Shaping a nanobody against the endoribonuclease YbeY

An aspartate lies on a beta strand of our target, a negative charge in a site it shares with valines and phenylalanines. The target is the endoribonuclease YbeY from an unclassified member of the Elusimicrobiota, and the binder is a nanobody of 112 residues.

The target sequence is: MGEGAPLRVKFSVNVVFKADPGPAPKRKSALLARAVRKALPRARGEVNLVFVGGPEIIRLNKSFLGKSHRTDVIAFNYQACPDPASDKPHSGFLRPCGPHAASTGGRSKGWSSPFGDIFVCLPQARRQARELGHPLDRELLLLALHGALHLAGMDDDTAARRAAMHRKAEKLADGL

The starting nanobody is: EVQLVESGGGLVQAGGSLRLSCVASGITLSNNFLAWYRQPPGNERDWVATILDSFTRYADSVKGRFTVSRDNAKNTLYLQMNSLEPEDTATYYCWDLSNKIWGQGTLVTVSS

The predicted pose of the binder on its target:
Amino acid sequence: MGEGAPLRVKFSVNVVFKADPGPAPKRKSALLARAVRKALPRARGEVNLVFVGGPEIIRLNKSFLGKSHRTDVIAFNYQACPDPASDKPHSGFLRPCGPHAASTGGRSKGWSSPFGDIFVCLPQARRQARELGHPLDRELLLLALHGALHLAGMDDDTAARRAAMHRKAEKLADGL
Amino acid sequence: EVQLVESGGGLVQAGGSLRLSCVASGITLSNNFLAWYRQPPGNERDWVATILDSFTRYADSVKGRFTVSRDNAKNTLYLQMNSLEPEDTATYYCWDLSNKIWGQGTLVTVSS
């Protein structure tokens, strides 16, 4: 029983630019954070949304996926236990380690525990924005939402699931 | 023939320190996504720390007390644990996401 009000576990999103996206995306950091929070309405703790250069994301992609192909977004959920039997890309989600990992377990020691991190590849985002004919800051928003939806437990390992995730990401982006 | 081998665990008094090592053979650890997990007795594995390229992240329960690092020349991942508490008692595992392998674990017991 605390004398001051105990800190209620909140969900915070920190936007970190490890590569320079230019001034327009930087001015929209609050919007990016709000988008991730909207995609993760039940999450607690914190998420870093990190924008990185190509060499970093290629190394991350090799580490996560065992592939040499480019990727635009990778997410890691720290609340989940890695499953060595799974050969799925770590494109957004690991299973929880067991029945207490999600909502109860070591919660008393994790009031602001990291929930996950989202890494977005800026060079790939620039290419995709040009190909799709929309501004870079729109593309970054959509990729951040894709990462967040992976953290929320959505998969995109089939064409149908990929389309559903994309539709949800666009709907969330439009409602901001 | 890829292996991760943890060492450095043992019995330590509360407030003490230990340094855990995870030595890899058959693979190179540089640039890999590496993490430490721990499994308290009777519980599931909990994430402790991650090191990836230039990024490190720590569970709040260990932040400021534990430091993860990597020595590429020795192909070894480290976990420096300071100000140990009885709640840190667990088997500690290193995890290499790139190769999807766990080490066999090293037991840390922190006595009151």

Numbering is sequential along each chain, with no antibody scheme. All structures here are computed, and each effect comes from comparing predicted interfaces, with nothing measured.

That aspartate is the target's D117. At the start, the nanobody's CDR2 lies beside it, CDR1 and CDR3 reach toward the target's R59, S63 and F64, and framework aromatics meet Y78 and several prolines. Mutations are always in the nanobody, and each variant is compared with the best design so far, the template.

We begin in CDR3 with S98→R. The serine rests against the target's S63 and hydrogen bonds to its backbone. No real change is predicted. The arginine lies against F64 instead, while the nanobody's N31 loses its bond to S63 and its L52 leaves L60. The new packing may simply offset those losses, and the template keeps serine.

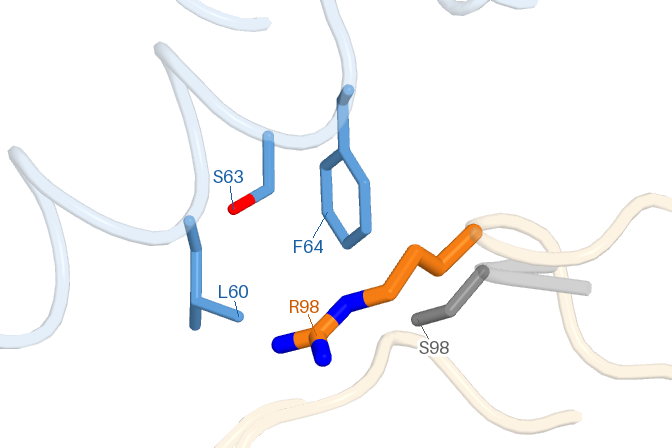
S98→R near the target's L60, S63 and F64, with the old side chain gray, the new one orange and target residues blue. In every panel, a dashed line is a polar contact in that particular model; the discussion ignores those that don't recur across predictions.

F55→W changes a CDR2 phenylalanine that sits against the target's K18 and F119. The effect is computed to be neutral. Tryptophan keeps both neighbors and reaches V50 as well, so there seems to be room for a larger ring but little reward for size alone.

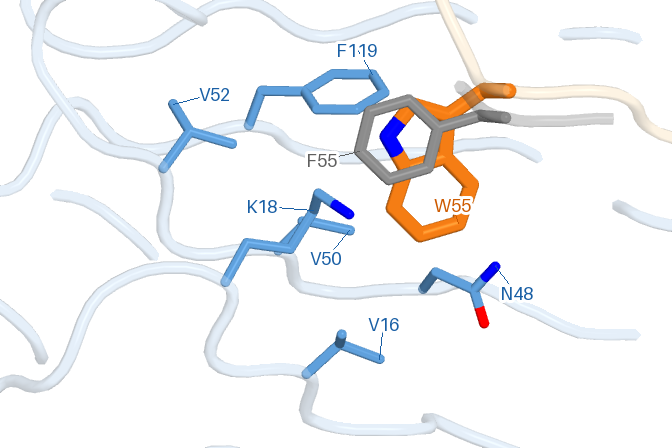
F55→W among the target's K18, N48, V50 and F119.

Y58→R, also in CDR2, replaces a tyrosine that only grazes the target's P114. This is expected to neither help nor hurt. Arginine is just as distant, as suits a position at the margin. Elsewhere the nanobody's F33 leaves F64 and its S98 loses the bond to S63, at no apparent cost.

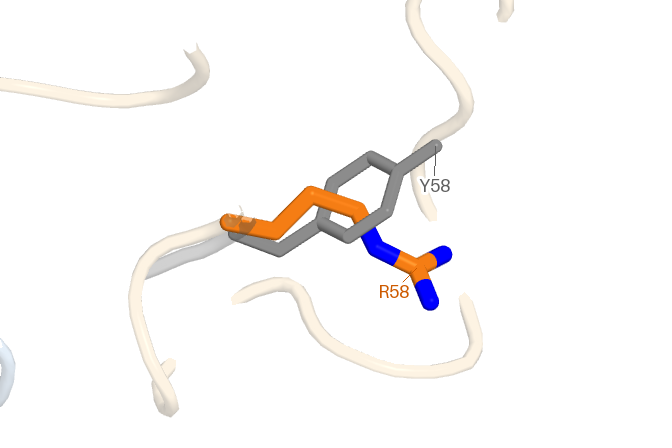
Y58→R, with no target residue near enough to be drawn.

In CDR1, N31→D alters a residue that leans on the target's R59 and makes a backbone hydrogen bond with S63. Predicted binding stays about level. An acid might have paired with R59 or K62, but the aspartate merely brushes them and S63, and the bond from the nanobody's S98 goes too. These polar contacts appear to contribute little.

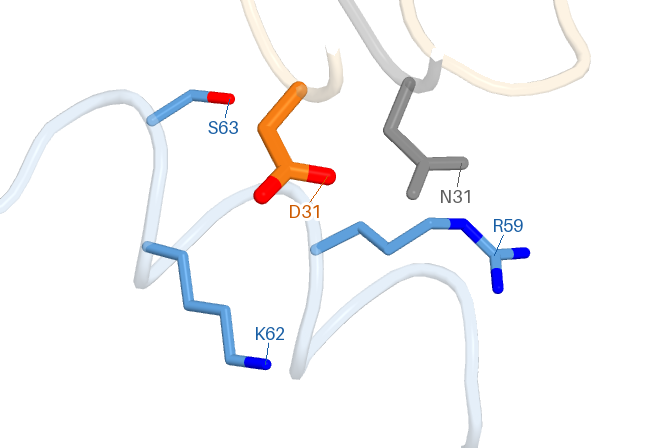
N31→D beside the target's R59, K62 and S63.

L97→V shortens a CDR3 leucine that touches the target's F64. The computed result is a tie. Valine still reaches F64, so the smaller hydrophobic group seems sufficient, and the bonds to S63 again vanish without penalty. The starting design remains the template.

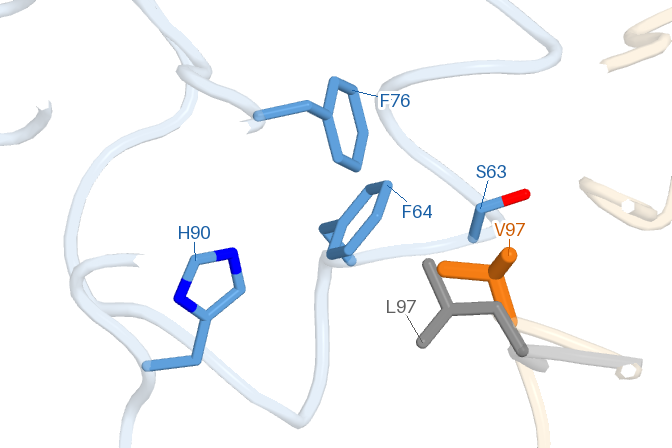
L97→V with the target's S63, F64, F76 and H90.

S98→Y puts a ring in place of the serine that bonds to the backbone of the target's S63. Neither a gain nor a loss is predicted. The tyrosine skims the stretch from S63 to G66 without settling against it, so its extra surface probably goes unused.

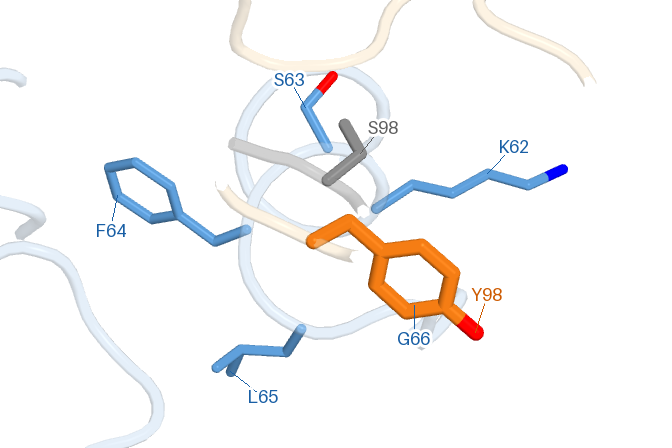
S98→Y along the target's K62 to G66.

F55→Y adds a hydroxyl to the ring that contacts the target's K18 and F119. This is predicted to improve binding. The tyrosine hydrogen bonds to N48 and D117 and nestles against V50, D117 and F119. Nearby, the nanobody's R57 gains contact with N48, while its R45 meets C81 and its F33 leaves F64. The likely advantage is that one side chain serves both halves of a mixed surface, the ring covering hydrophobic residues and the hydroxyl satisfying polar ones. Y55 enters the template.

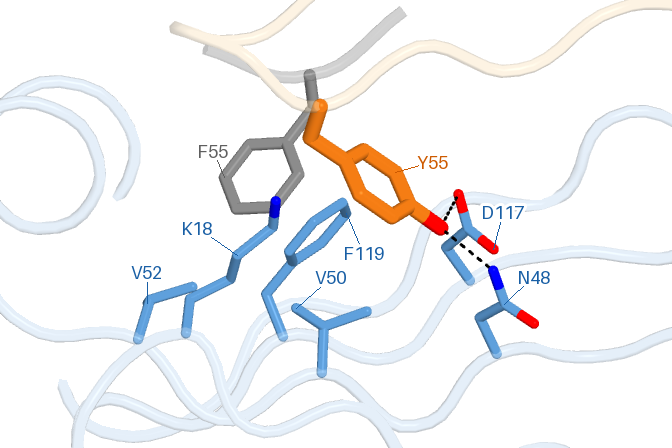
F55→Y with the target's N48, V50, D117 and F119.

T50→I changes a CDR2 threonine that, in this template, hardly reaches the target's Y78. The predicted stability of the complex is much the same. Isoleucine fits against F76 and Y78, and the nanobody's R57 also comes to touch Y78. The contacts do not explain why that brings no benefit. Threonine stays.

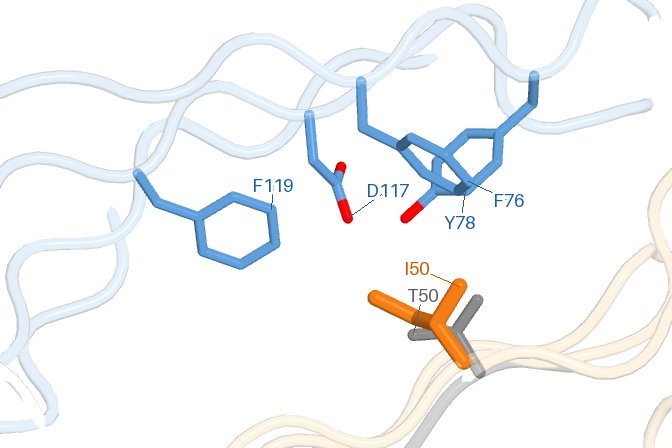
T50→I facing the target's F76 and Y78.

F33→I removes a CDR1 ring that rests on the target's L60, F76 and F119. Again the computed effect is neutral. Isoleucine retains only F76, while the nanobody's S54 picks up a hydrogen bond to K18. An aromatic ring seems dispensable here, though the new bond may hide a cost. The template is unchanged.

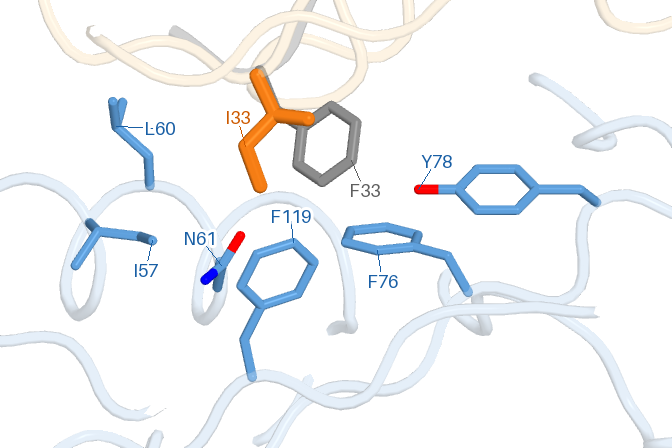
F33→I among the target's L60, F76, Y78 and F119.

R57→P replaces the CDR2 arginine that forms salt bridges with the target's E46 and D117 and lies against N48 and P114. It is predicted to destabilize the complex severely. No reliable binding arrangement emerges, so there are no new contacts to describe. Proline cannot pair with the acids, and it also constrains the backbone and removes an amide hydrogen. Either the lost charge or a distorted CDR2 could be responsible.

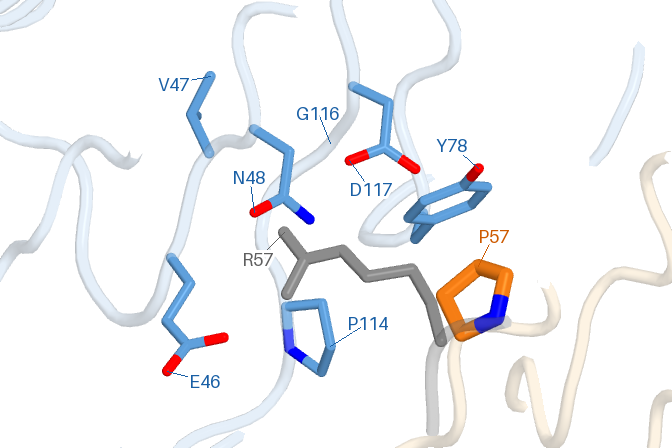
R57→P with the target's E46, N48, P114 and D117.

Y55→I swaps out the tyrosine that bonds to the target's N48 and D117 and covers V50 and F119. The result is a large predicted loss. Isoleucine holds on to F119 alone, and the nanobody's R45 parts from C81. A short, branched side chain presumably cannot span this surface, and it has nothing to offer the polar residues.

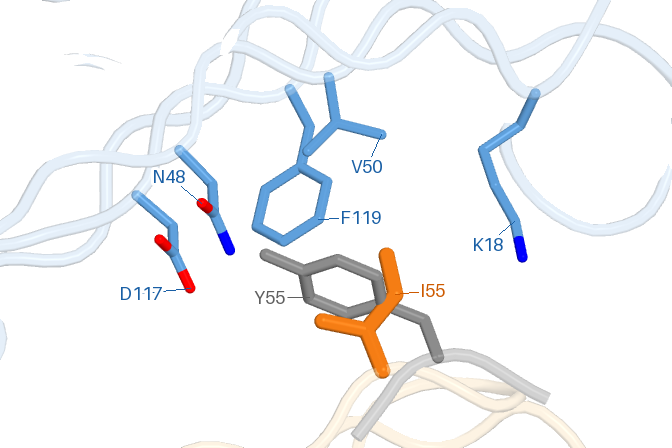
Y55→I with the target's N48, V50, D117 and F119.

Y55→L tries a differently branched side chain in place of the same ring and its hydrogen bonds. This is computed to be highly unfavorable, and the nanobody's placement becomes uncertain. Phenylalanine also lacks a hydroxyl yet was accommodated earlier, which suggests that the flat ring matters as well.

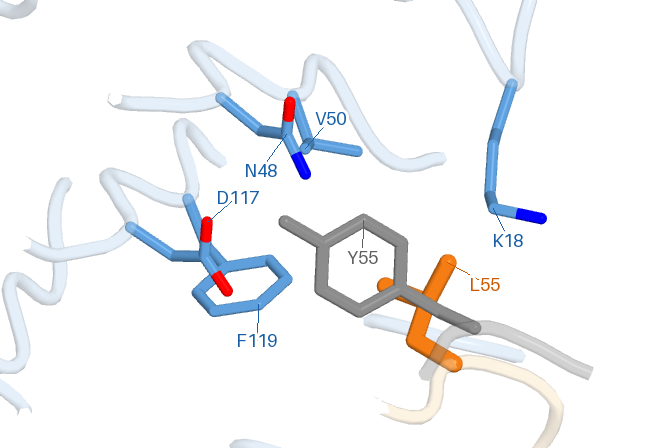
Y55→L near the target's K18, N48, D117 and F119.

S30→D/Y55→L/R57→N changes a CDR1 serine that just brushes the target's R59, together with the tyrosine and arginine that both engage D117. The combination is expected to hurt badly. It yields no trustworthy model of the complex. Y55→L did that much alone, so we cannot tell what the other mutations contribute. The template is still the design with only F55→Y.

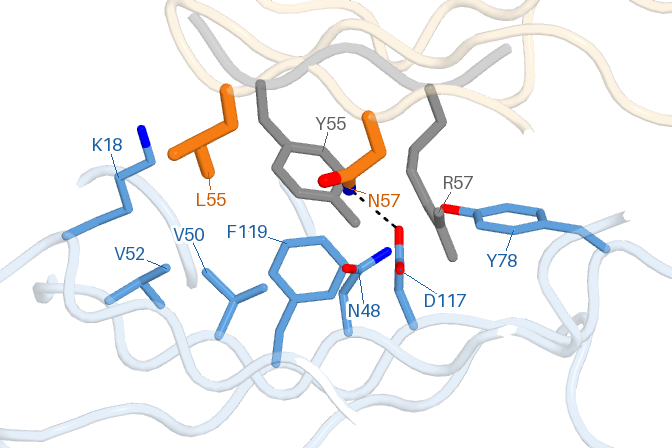
Y55→L and R57→N with the target's N48, Y78, D117 and F119.

Now take S54→D/L97→V/S98→L. In the template, S54 of CDR2 sits at the edge of contact with the target's K18. In CDR3, L97 touches F64 and F76, and S98 only skirts L60 and S63. Together the mutations give a predicted gain. D54 forms a salt bridge with K18, although it also comes near the like charge of E56. V97 keeps F76, and L98 settles against S63 and F64. The salt bridge and the leucine's packing are both plausible causes, and L97→V was neutral on the starting design, but no variant isolates the source. All three are carried forward.

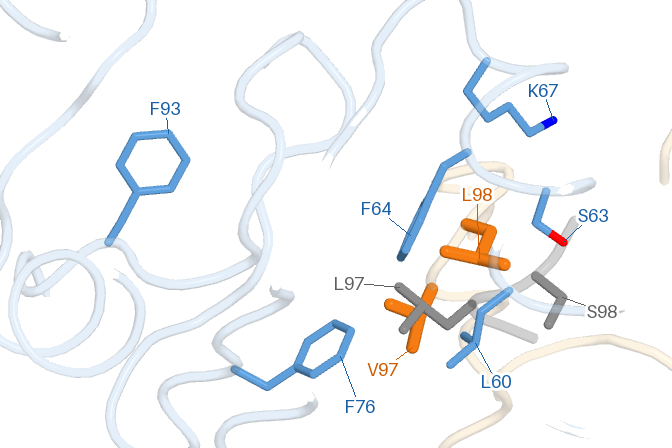
L97→V and S98→L with the target's L60, S63, F64 and F76.

Y55→K puts a positive charge where the tyrosine bonds to the target's N48 and D117 and lies over V50 and F119. It is predicted to impair binding sharply, and no dependable docked position is found. Lysine could in principle pair with D117, but the nanobody's R57 already does, and the target's K18 is close by. Crowded positive charge and the missing ring may both count against it. Tyrosine stays.

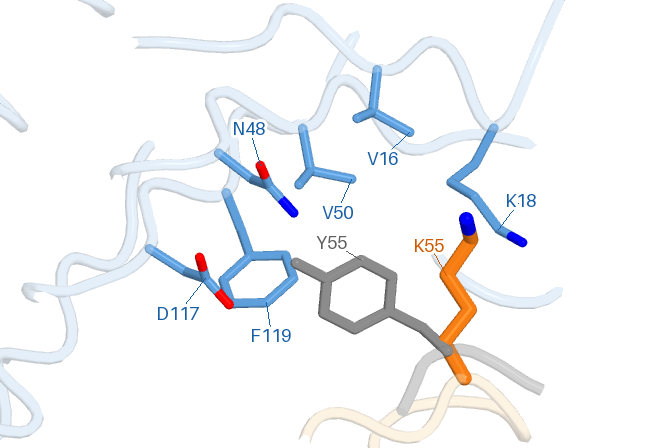
Y55→K laid onto the template's pose, near the target's K18, N48, D117 and F119.

F33→L changes the CDR1 ring, which in the current template contacts the target's F76 and F119. This is computed to be favorable. Leucine touches only F119, while the nanobody's T50 gains contact with Y78 and its D60 loses packing with S112. The contacts give no clear reason. Perhaps leucine's shape lets its neighbors sit better, since the similarly sized isoleucine was neutral, though on an earlier template. L33 is kept.

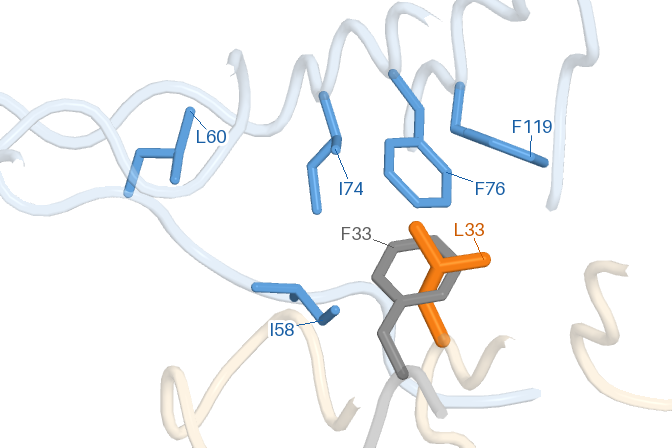
F33→L among the target's I58, L60, I74, F76 and F119.

That variant is the best design overall. It carries F33→L/S54→D/F55→Y/L97→V/S98→L, has a confidently modelled interface, and represents a large predicted gain over the start.

Its sequence is: EVQLVESGGGLVQAGGSLRLSCVASGITLSNNLLAWYRQPPGNERDWVATILDDYTRYADSVKGRFTVSRDNAKNTLYLQMNSLEPEDTATYYCWDVLNKIWGQGTLVTVSS

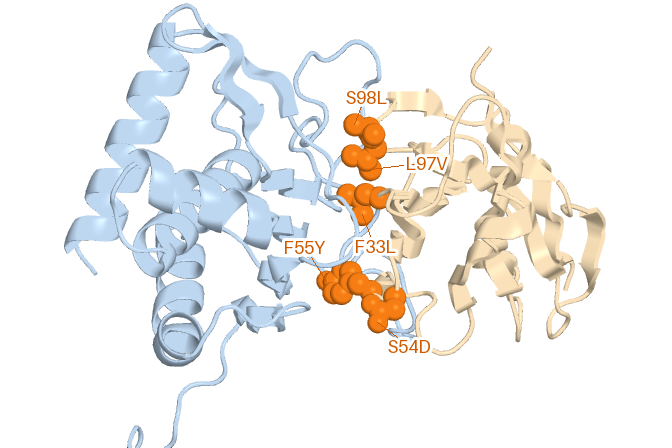
The final complex, with the target pale blue, the nanobody pale orange and the side chains that differ from the start as orange spheres.

So what does this target want? The predictions favor a CDR2 built around the target's D117. At nanobody position 55 they favor tyrosine, with its ring on V50 and F119 and its hydroxyl at N48 and D117. Phenylalanine and tryptophan look like lesser options. At 57 they favor keeping the arginine that bridges E46 and D117, though proline is the only replacement tested alone.

Around that core, they favor moderate hydrophobic side chains, leucine at 33 against the target's F119 and valine or leucine at 97 against F76. Aspartate at 54, facing K18, and leucine at 98 are supported only as part of a group, and L98 makes no notable contact in the final model. The nanobody's Y37, W47, W95 and W102 cover the target's F76, Y78, P82, P84 and P114 in that model, but were never varied.

The predictions argue against isoleucine, leucine or lysine at 55 and proline at 57. They show little return from the single mutations tried at 31, 50, 58 and 98, or from preserving hydrogen bonds to the target's S63. Above all, they favor a ring with a polar tip and a neighboring positive charge, both directed at the target's aspartate.